# Fitting a helical minibinder to a cupin surface

A protein surface that mixes hydrocarbon with charge poses a chemical problem: a partner must cover the nonpolar groups without stranding the polar ones away from water. The site considered here, on a bacterial cupin type-2 domain-containing protein, sets leucine, valine and proline among histidine, arginine and acidic residues on its strands and loops. The binder has 65 residues and meets it with two helices and a connecting loop.

Target sequence: MNVIRLKDAPTYHPPGHVDMRCLRVQGKEAGPSDGLVMNLCHLLPGGSTGMDASPVEKMYLVLEGRVTISNGETEVELDRWDSVRIAAHEPRLVENRTNVPATVLLAMPDPARPAPS

Starting binder: GVDEEEVERIVEELAKKNIKTYLETLRRFGPNPEIGEYLEERYEAYVRLLYKNLRRYVREALAAR

Folding the sequences together gives this model.
């Protein structure tokens, strides 16, 4: 059992992020995992991941506020408790177009530790 | 034109609500030192941008009436 308290969660800084901060809450810098990574991201108004694609799928769950998520063809607005799955290699942009902070949970496989076939 | 006193009254009411949400976020997540420092450092820039955006939005909304 590995416990991470919010005050002790390590931060990480992906390239392309604007006006947002991300915490590793489990996996990678936050401790051992067999292949799952769980992240908590805070987006200020105007905060954005930028449009990018990942070799692994990503699942976002909105915890607070409201975000816009796009794959370059479709845009959706997600409110608290809404979620989205982004496929591996699918482009994705996550952006806070509101005037208050937003918080999202990101769950993904660890790209360095592919799931067993 | 638009009534600038009405614009400022609406902007102040909306800004108070949004700033309260920002400060609640800082209180909740501020125990993480890097997030707390980030939110504290960004506070004045956030408030400045908030008023700029709210004045634009409110002025546009009143002009469309």
């Amino acid at each position: 059992m590995n416990v991470i308290r919010l005050k002790d969660a390590p931060t990480y800084h992906p390239p392309g992020h604007v006006d947002m901060r991300c915490l590793r809450v489990q996996g990678k810098e936050a401790g051992p995992s067999d292949g799952l990574v769980m992240n908590l991201c805070h987006l200020l108004p105007g905060g954005s991941t930028g449009m990018d694609a990942s070799p692994v799928e990503k699942m976002y769950l909105v915890l607070e506020g409201r975000v816009t998520i796009s794959n370059g063809e479709t845009e959706v607005e997600l409110d608290r408790w809404d979620s989205v799955r982004i496929a591996a290699h699918e482009p994705r942009l996550v952006e806070n177009r509101t005037n208050v902070p937003a918080t999202v949970l990101l769950a993904m496989p660890d790209p360095a530790r592919p799931a067993p076939s | 034109g638009v009534d600038e006193e009405e614009v400022e009254r609406i902007v102040e009411e909306l800004a108070k609500k949004n700033i309260k949400t920002y400060l609640e976020t800082l209180r909740r997540f501020g125990p993480n030192p890097e997030i707390g420092e980030y939110l504290e450092e960004r506070y004045e820039a956030y408030v400045r941008l908030l008023y700029k955006n709210l004045r634009r939005y409110v002025r546009e909304a009143l002009a469309a009436r």

All structures and effects on binding are a prediction model's estimates, not measurements. Each round makes one swap in the current lead, the best-ranked design so far.

## Round 1: F29Y

Per the model, F29Y probably boosts affinity for the target. In the binder's first helix, Phe29 rests against target Leu6 and His42. Tyrosine keeps both contacts and adds target Leu40, while binder Asn32 gains target Leu23. A ring bearing a polar group may suit this partly polar patch. The variant becomes the current lead.

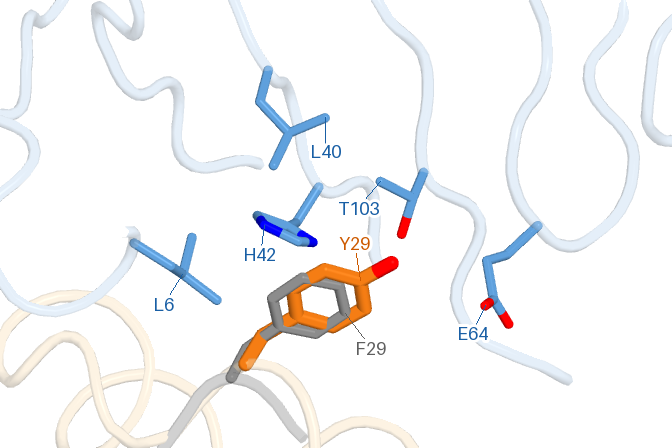
F29Y, with the old side chain in gray, the new one in orange, and target Leu6, Leu40, His42, Glu64 and Thr103 in blue. Only one of the repeated predictions is pictured each time, with dashes for its possible hydrogen bonds; the text goes by what most predictions agree on, which may be fewer bonds.

## Round 2: Y38W

With Y38W, binding is expected to increase greatly over the current lead. Tyr38, in the binder's second helix, lies against target Asp19, Met20, Arg21 and Leu44 and hydrogen-bonds to the backbone of the first two. Tryptophan gives up those bonds but keeps the packing and extends it to target His42. The broader ring apparently more than repays the loss, and the swap is carried forward.

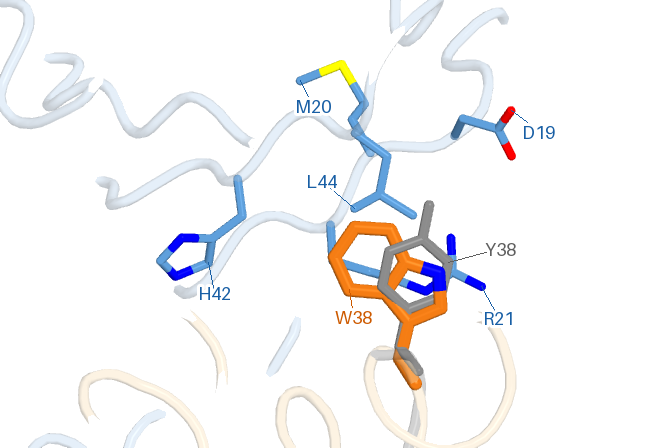
Y38W beside target Asp19, Met20, Arg21, His42 and Leu44.

## Round 3: W38Q

Relative to the current lead, W38Q is predicted to make a far poorer binder. Where tryptophan spans the target from Asp19 across to Leu44, the glutamine variant cannot be placed reliably, so its contacts are unknown. A flexible amide presumably cannot replace a broad aromatic face. Trp38 stays.

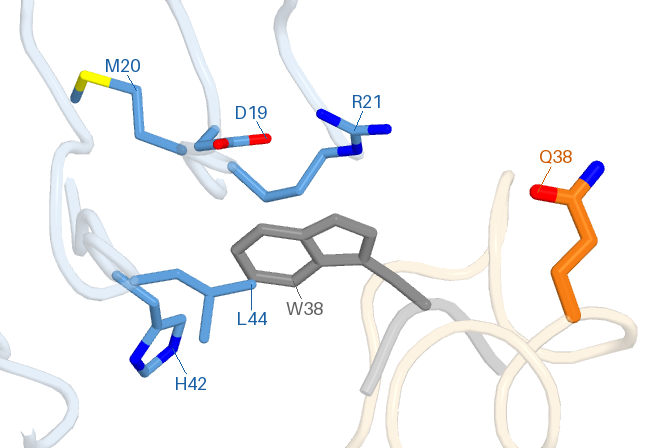
W38Q laid onto the earlier design's pose, with target Asp19, Met20, Arg21, His42 and Leu44.

## Round 4: E34R

Predicted binding drops with E34R. Near the start of the binder's second helix, Glu34 touches target Thr11 and hydrogen-bonds to it. Arginine keeps the contact without that bond and forms a backbone hydrogen bond with target Arg21. A long, positive side chain may be unwelcome so near another arginine. The swap is set aside.

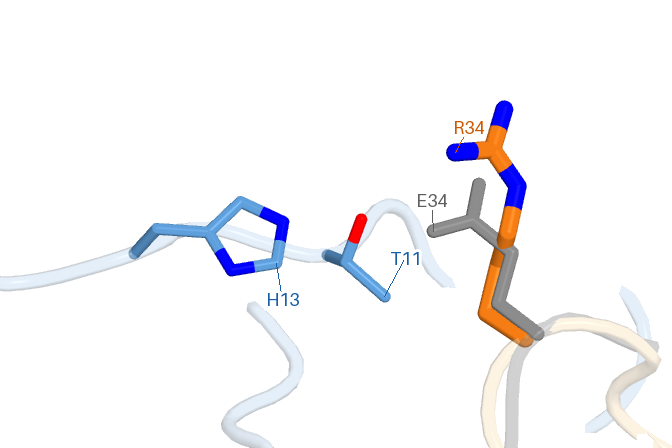
E34R beside target Thr11 and His13.

## Round 5: P31W

With P31W, the design likely ranks below the current lead in modelled binding. Proline and tryptophan alike only graze target Lys7 from the binder's loop, but binder Tyr29 loses its contact with target Glu64. Proline may help shape the turn and so position nearby residues. It is retained.

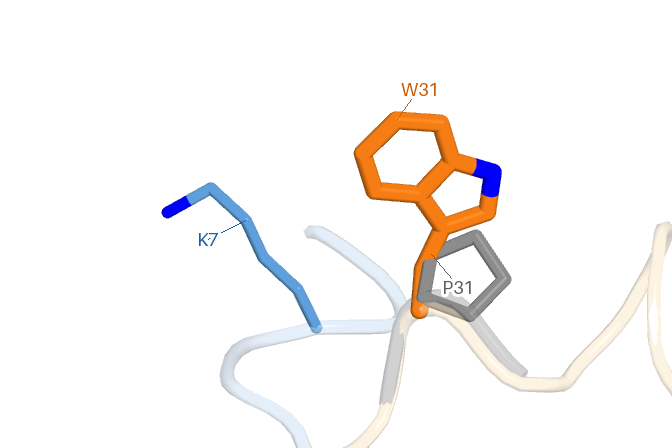
P31W near target Lys7.

## Round 6: P33E

With P33E in place, the model suggests much the same binding. Pro33, at the head of the binder's second helix, brushes target Lys7, whereas glutamate finds no lasting partner. Binder Glu34 gains a hydrogen bond to target His13, without evident benefit. The current lead is unchanged.

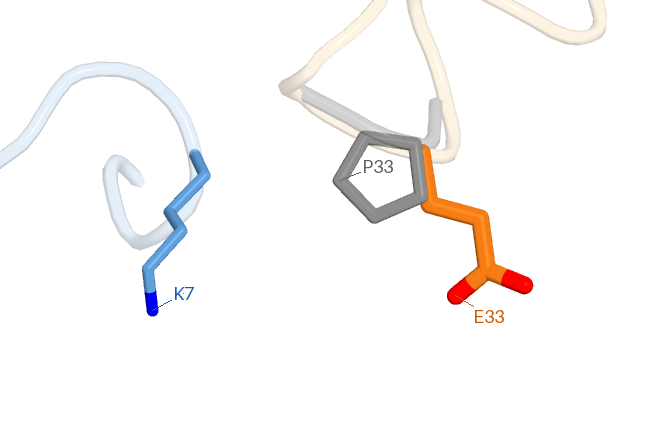
P33E near target Lys7.

## Round 7: Y22I

According to the model, Y22I probably lowers affinity sharply. From the binder's first helix, Tyr22 bridges target Leu44 and Pro101, while isoleucine reaches only the proline. Its neighbours rearrange: binder Thr21 moves from target Val100 to Pro101, binder Thr25 moves from Pro101 to target His42, and binder Tyr29 loses His42. A new hydrogen bond from binder Asn18 to the backbone of target Asn99 does not compensate. The ring's reach seems to help seat the whole helix, and Tyr22 stays.

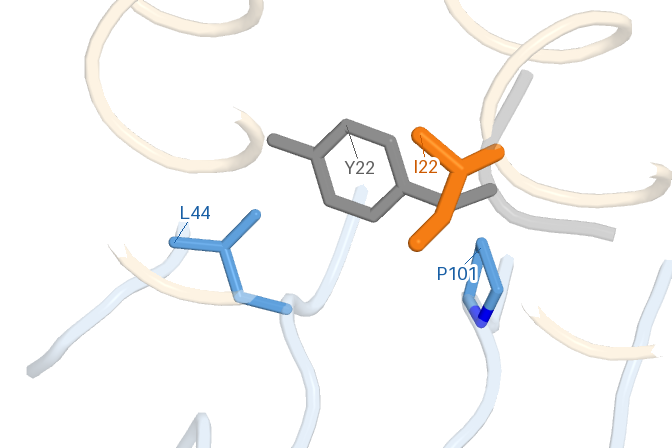
Y22I beside target Leu44 and Pro101.

## Round 8: R55Y

After R55Y, binding is expected to stay level with the current lead. Neither side chain engages the target consistently from this position on the binder's second helix, which probably explains why trading a charge for a ring matters so little. The swap is not kept.

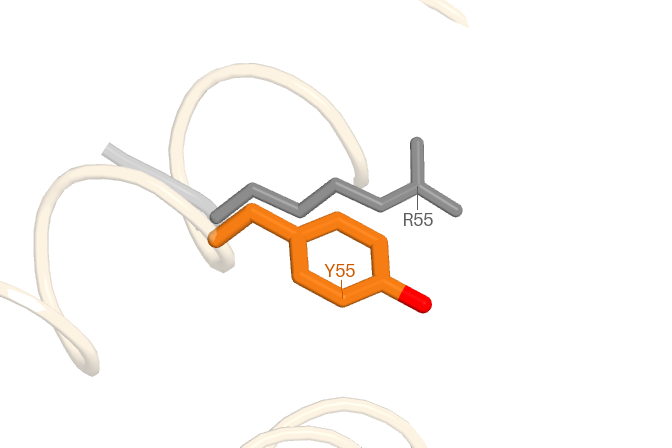
R55Y, with no target residue close enough to be drawn.

## Round 9: I35F

I35F yields a poorer predicted binder than the current lead. Ile35, in the binder's second helix, nestles against target Arg21, Leu23 and His42, and phenylalanine meets the same residues. Next door, binder Glu34 exchanges its hydrogen bond to target Thr11 for a salt bridge with Arg21. The flat ring may fit this space less well than a compact, branched chain. Ile35 remains.

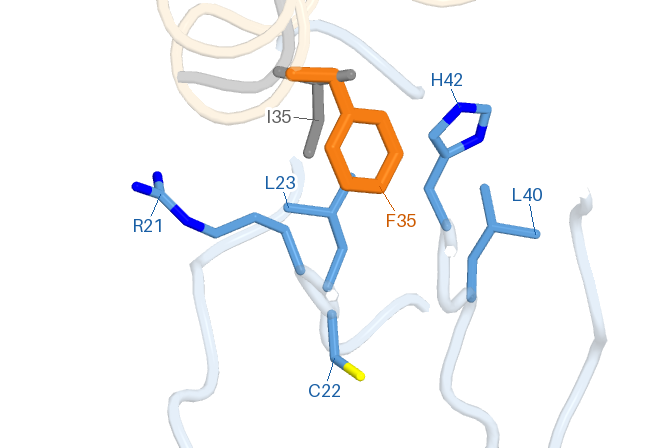
I35F among target Arg21, Cys22, Leu23, Leu40 and His42.

## Round 10: R28V

Computed binding stays level with R28V. Arg28, in the binder's first helix, forms a salt bridge with target Glu64. Valine loses it and merely skims target Leu6. The ion pair may contribute little overall, as is common when water competes for both charges. The current lead keeps arginine.

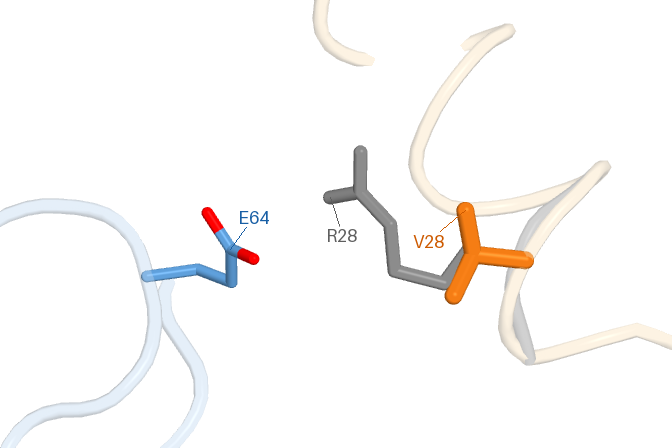
R28V near target Glu64.

## Round 11: Y29H

With Y29H, the design likely ranks alongside the current lead in predicted affinity. Binder Tyr29 at this stage contacts target Leu40, His42 and Glu64. Histidine loses Leu40 but hydrogen-bonds to Glu64. Elsewhere, binder Asn32 gains target Leu6, and binder Glu34 loses its bond to target Thr11. The new polar interaction may offset the reduced packing. Tyr29 is retained.

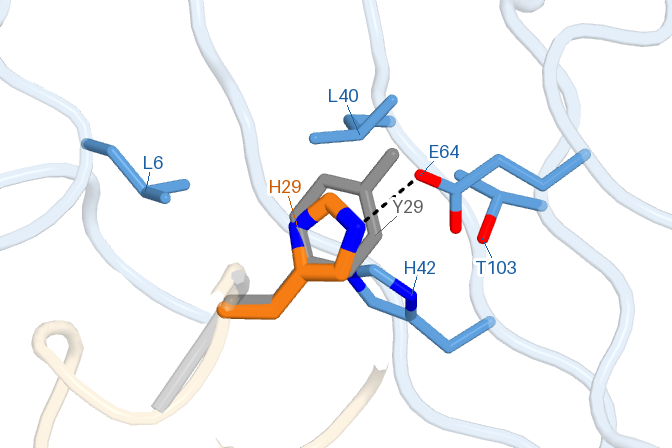
Y29H among target Leu6, Leu40, His42, Glu64 and Thr103.

## Round 12: Y57Q

With Y57Q in place, the binder plausibly binds better, as modelled. Far along the binder's second helix, Tyr57 has no stable contact with the target, but glutamine hydrogen-bonds to target Asn99. Amides both donate and accept such bonds, and this pairing may secure the edge of the interface. Binder Asn32 also picks up packing against target Leu6, while binder Glu34 gives up its bond to target Thr11. This variant becomes the current lead.

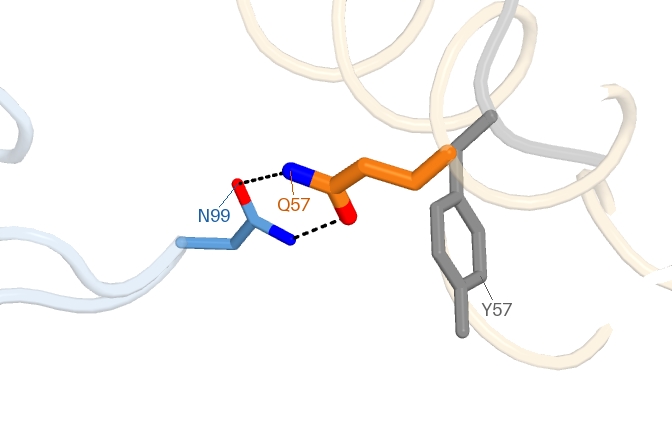
Y57Q beside target Asn99.

## Round 13: I35W

Per the model, I35W probably lowers affinity. Tryptophan keeps isoleucine's contacts with target Arg21, Leu23 and His42 and adds Cys22, Leu40 and Cys41. Binder Thr25 gains target His42 and binder Glu34 regains its bond to target Thr11, but binder Tyr29 loses Leu40. As with phenylalanine, the ring may be too bulky: touching more residues need not mean fitting them better. Ile35 stays.

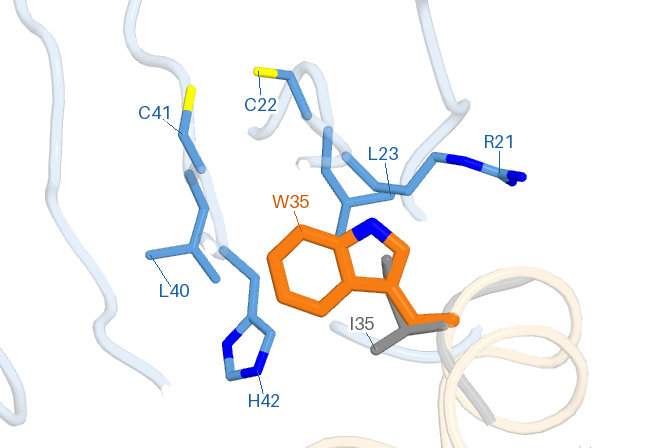
I35W among target Arg21, Cys22, Leu23, Leu40, Cys41 and His42.

## Round 14: Y46W

Binding of the Y46W variant is expected to match the current lead. On the binder's second helix, either residue leans on target Pro45 and hydrogen-bonds to the backbone of target Asn99. Each offers a ring and a donor, so they appear interchangeable, although binder Tyr29 loses touch with target Thr103. The swap is not adopted.

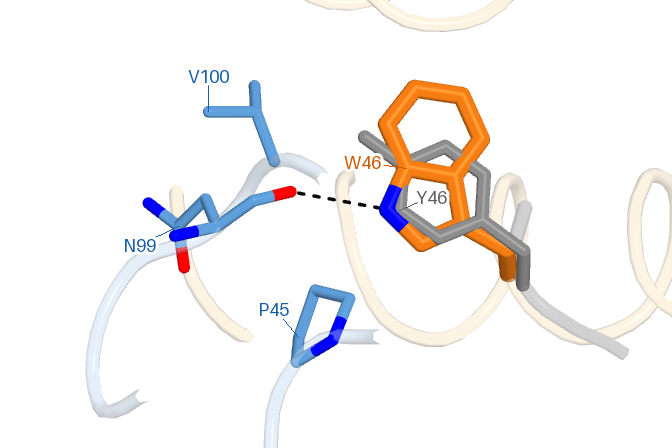
Y46W beside target Pro45, Asn99 and Val100.

## Round 15: E34S

Relative to the current lead, E34S is predicted to make an equivalent binder. Binder Glu34 now simply rests against target Thr11. Serine preserves that contact and adds hydrogen bonds to target Arg21, one through the backbone. These may only balance the loss of a negative charge near the arginine. Glu34 remains.

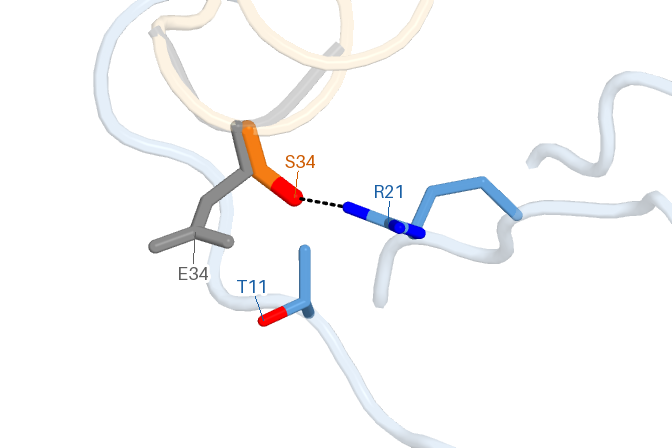
E34S beside target Thr11 and Arg21.

## Round 16: E34D

Modelled binding holds steady with E34D. The shorter acid keeps glutamate's charge and its contact with target Thr11, and adds a hydrogen bond to that threonine. This bond comes and goes across variants without tracking their rank, so it probably counts for little. The current lead stands.

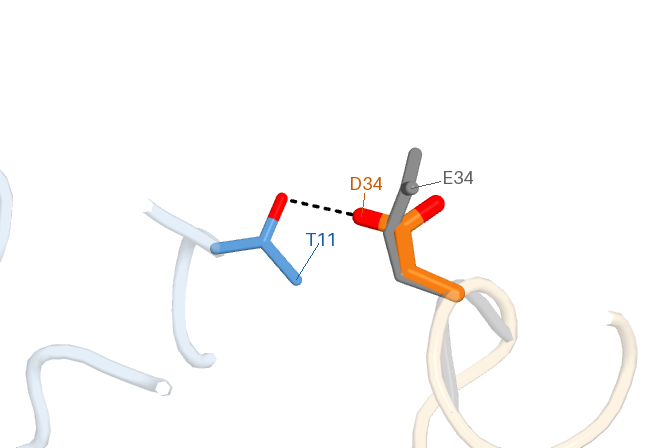
E34D beside target Thr11.

## What this target wants from a binder

The best design in the series combines F29Y, Y38W and Y57Q. It ranks far above the start in predicted binding, and its interface is modelled with confidence.

Final binder: GVDEEEVERIVEELAKKNIKTYLETLRRYGPNPEIGEWLEERYEAYVRLLYKNLRRQVREALAAR

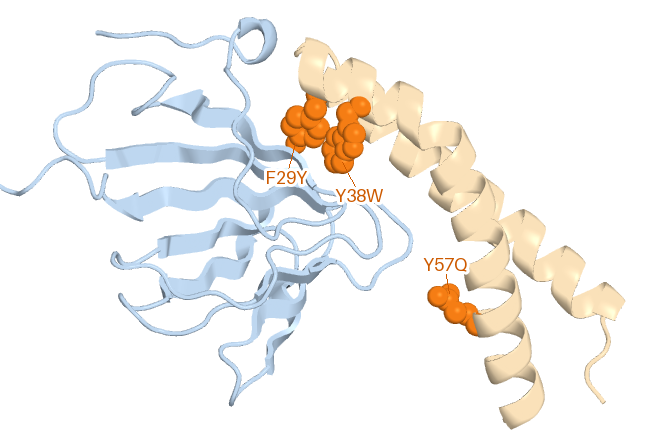
The whole final complex, with the target in pale blue, the binder in pale orange and the side chains that differ from the start as orange spheres.

The predictions favor large aromatic side chains at two binder positions: tryptophan at 38, covering target Asp19, Met20, Arg21, His42 and Leu44, and tyrosine at 22, bridging target Leu44 and Pro101. Binder position 35 does best with compact isoleucine, position 29 with a polar ring such as tyrosine or histidine, and position 57 with glutamine reaching target Asn99. Either tyrosine or tryptophan serves at 46.

Binder position 34 accepts glutamate, aspartate or serine, and positions 28, 33 and 55 tolerate the one swap tried at each. The predictions argue against arginine at 34, bulky rings at 35 and tryptophan in place of the loop's Pro31. The largest computed losses come from giving up the aromatic ring at 22 or 38.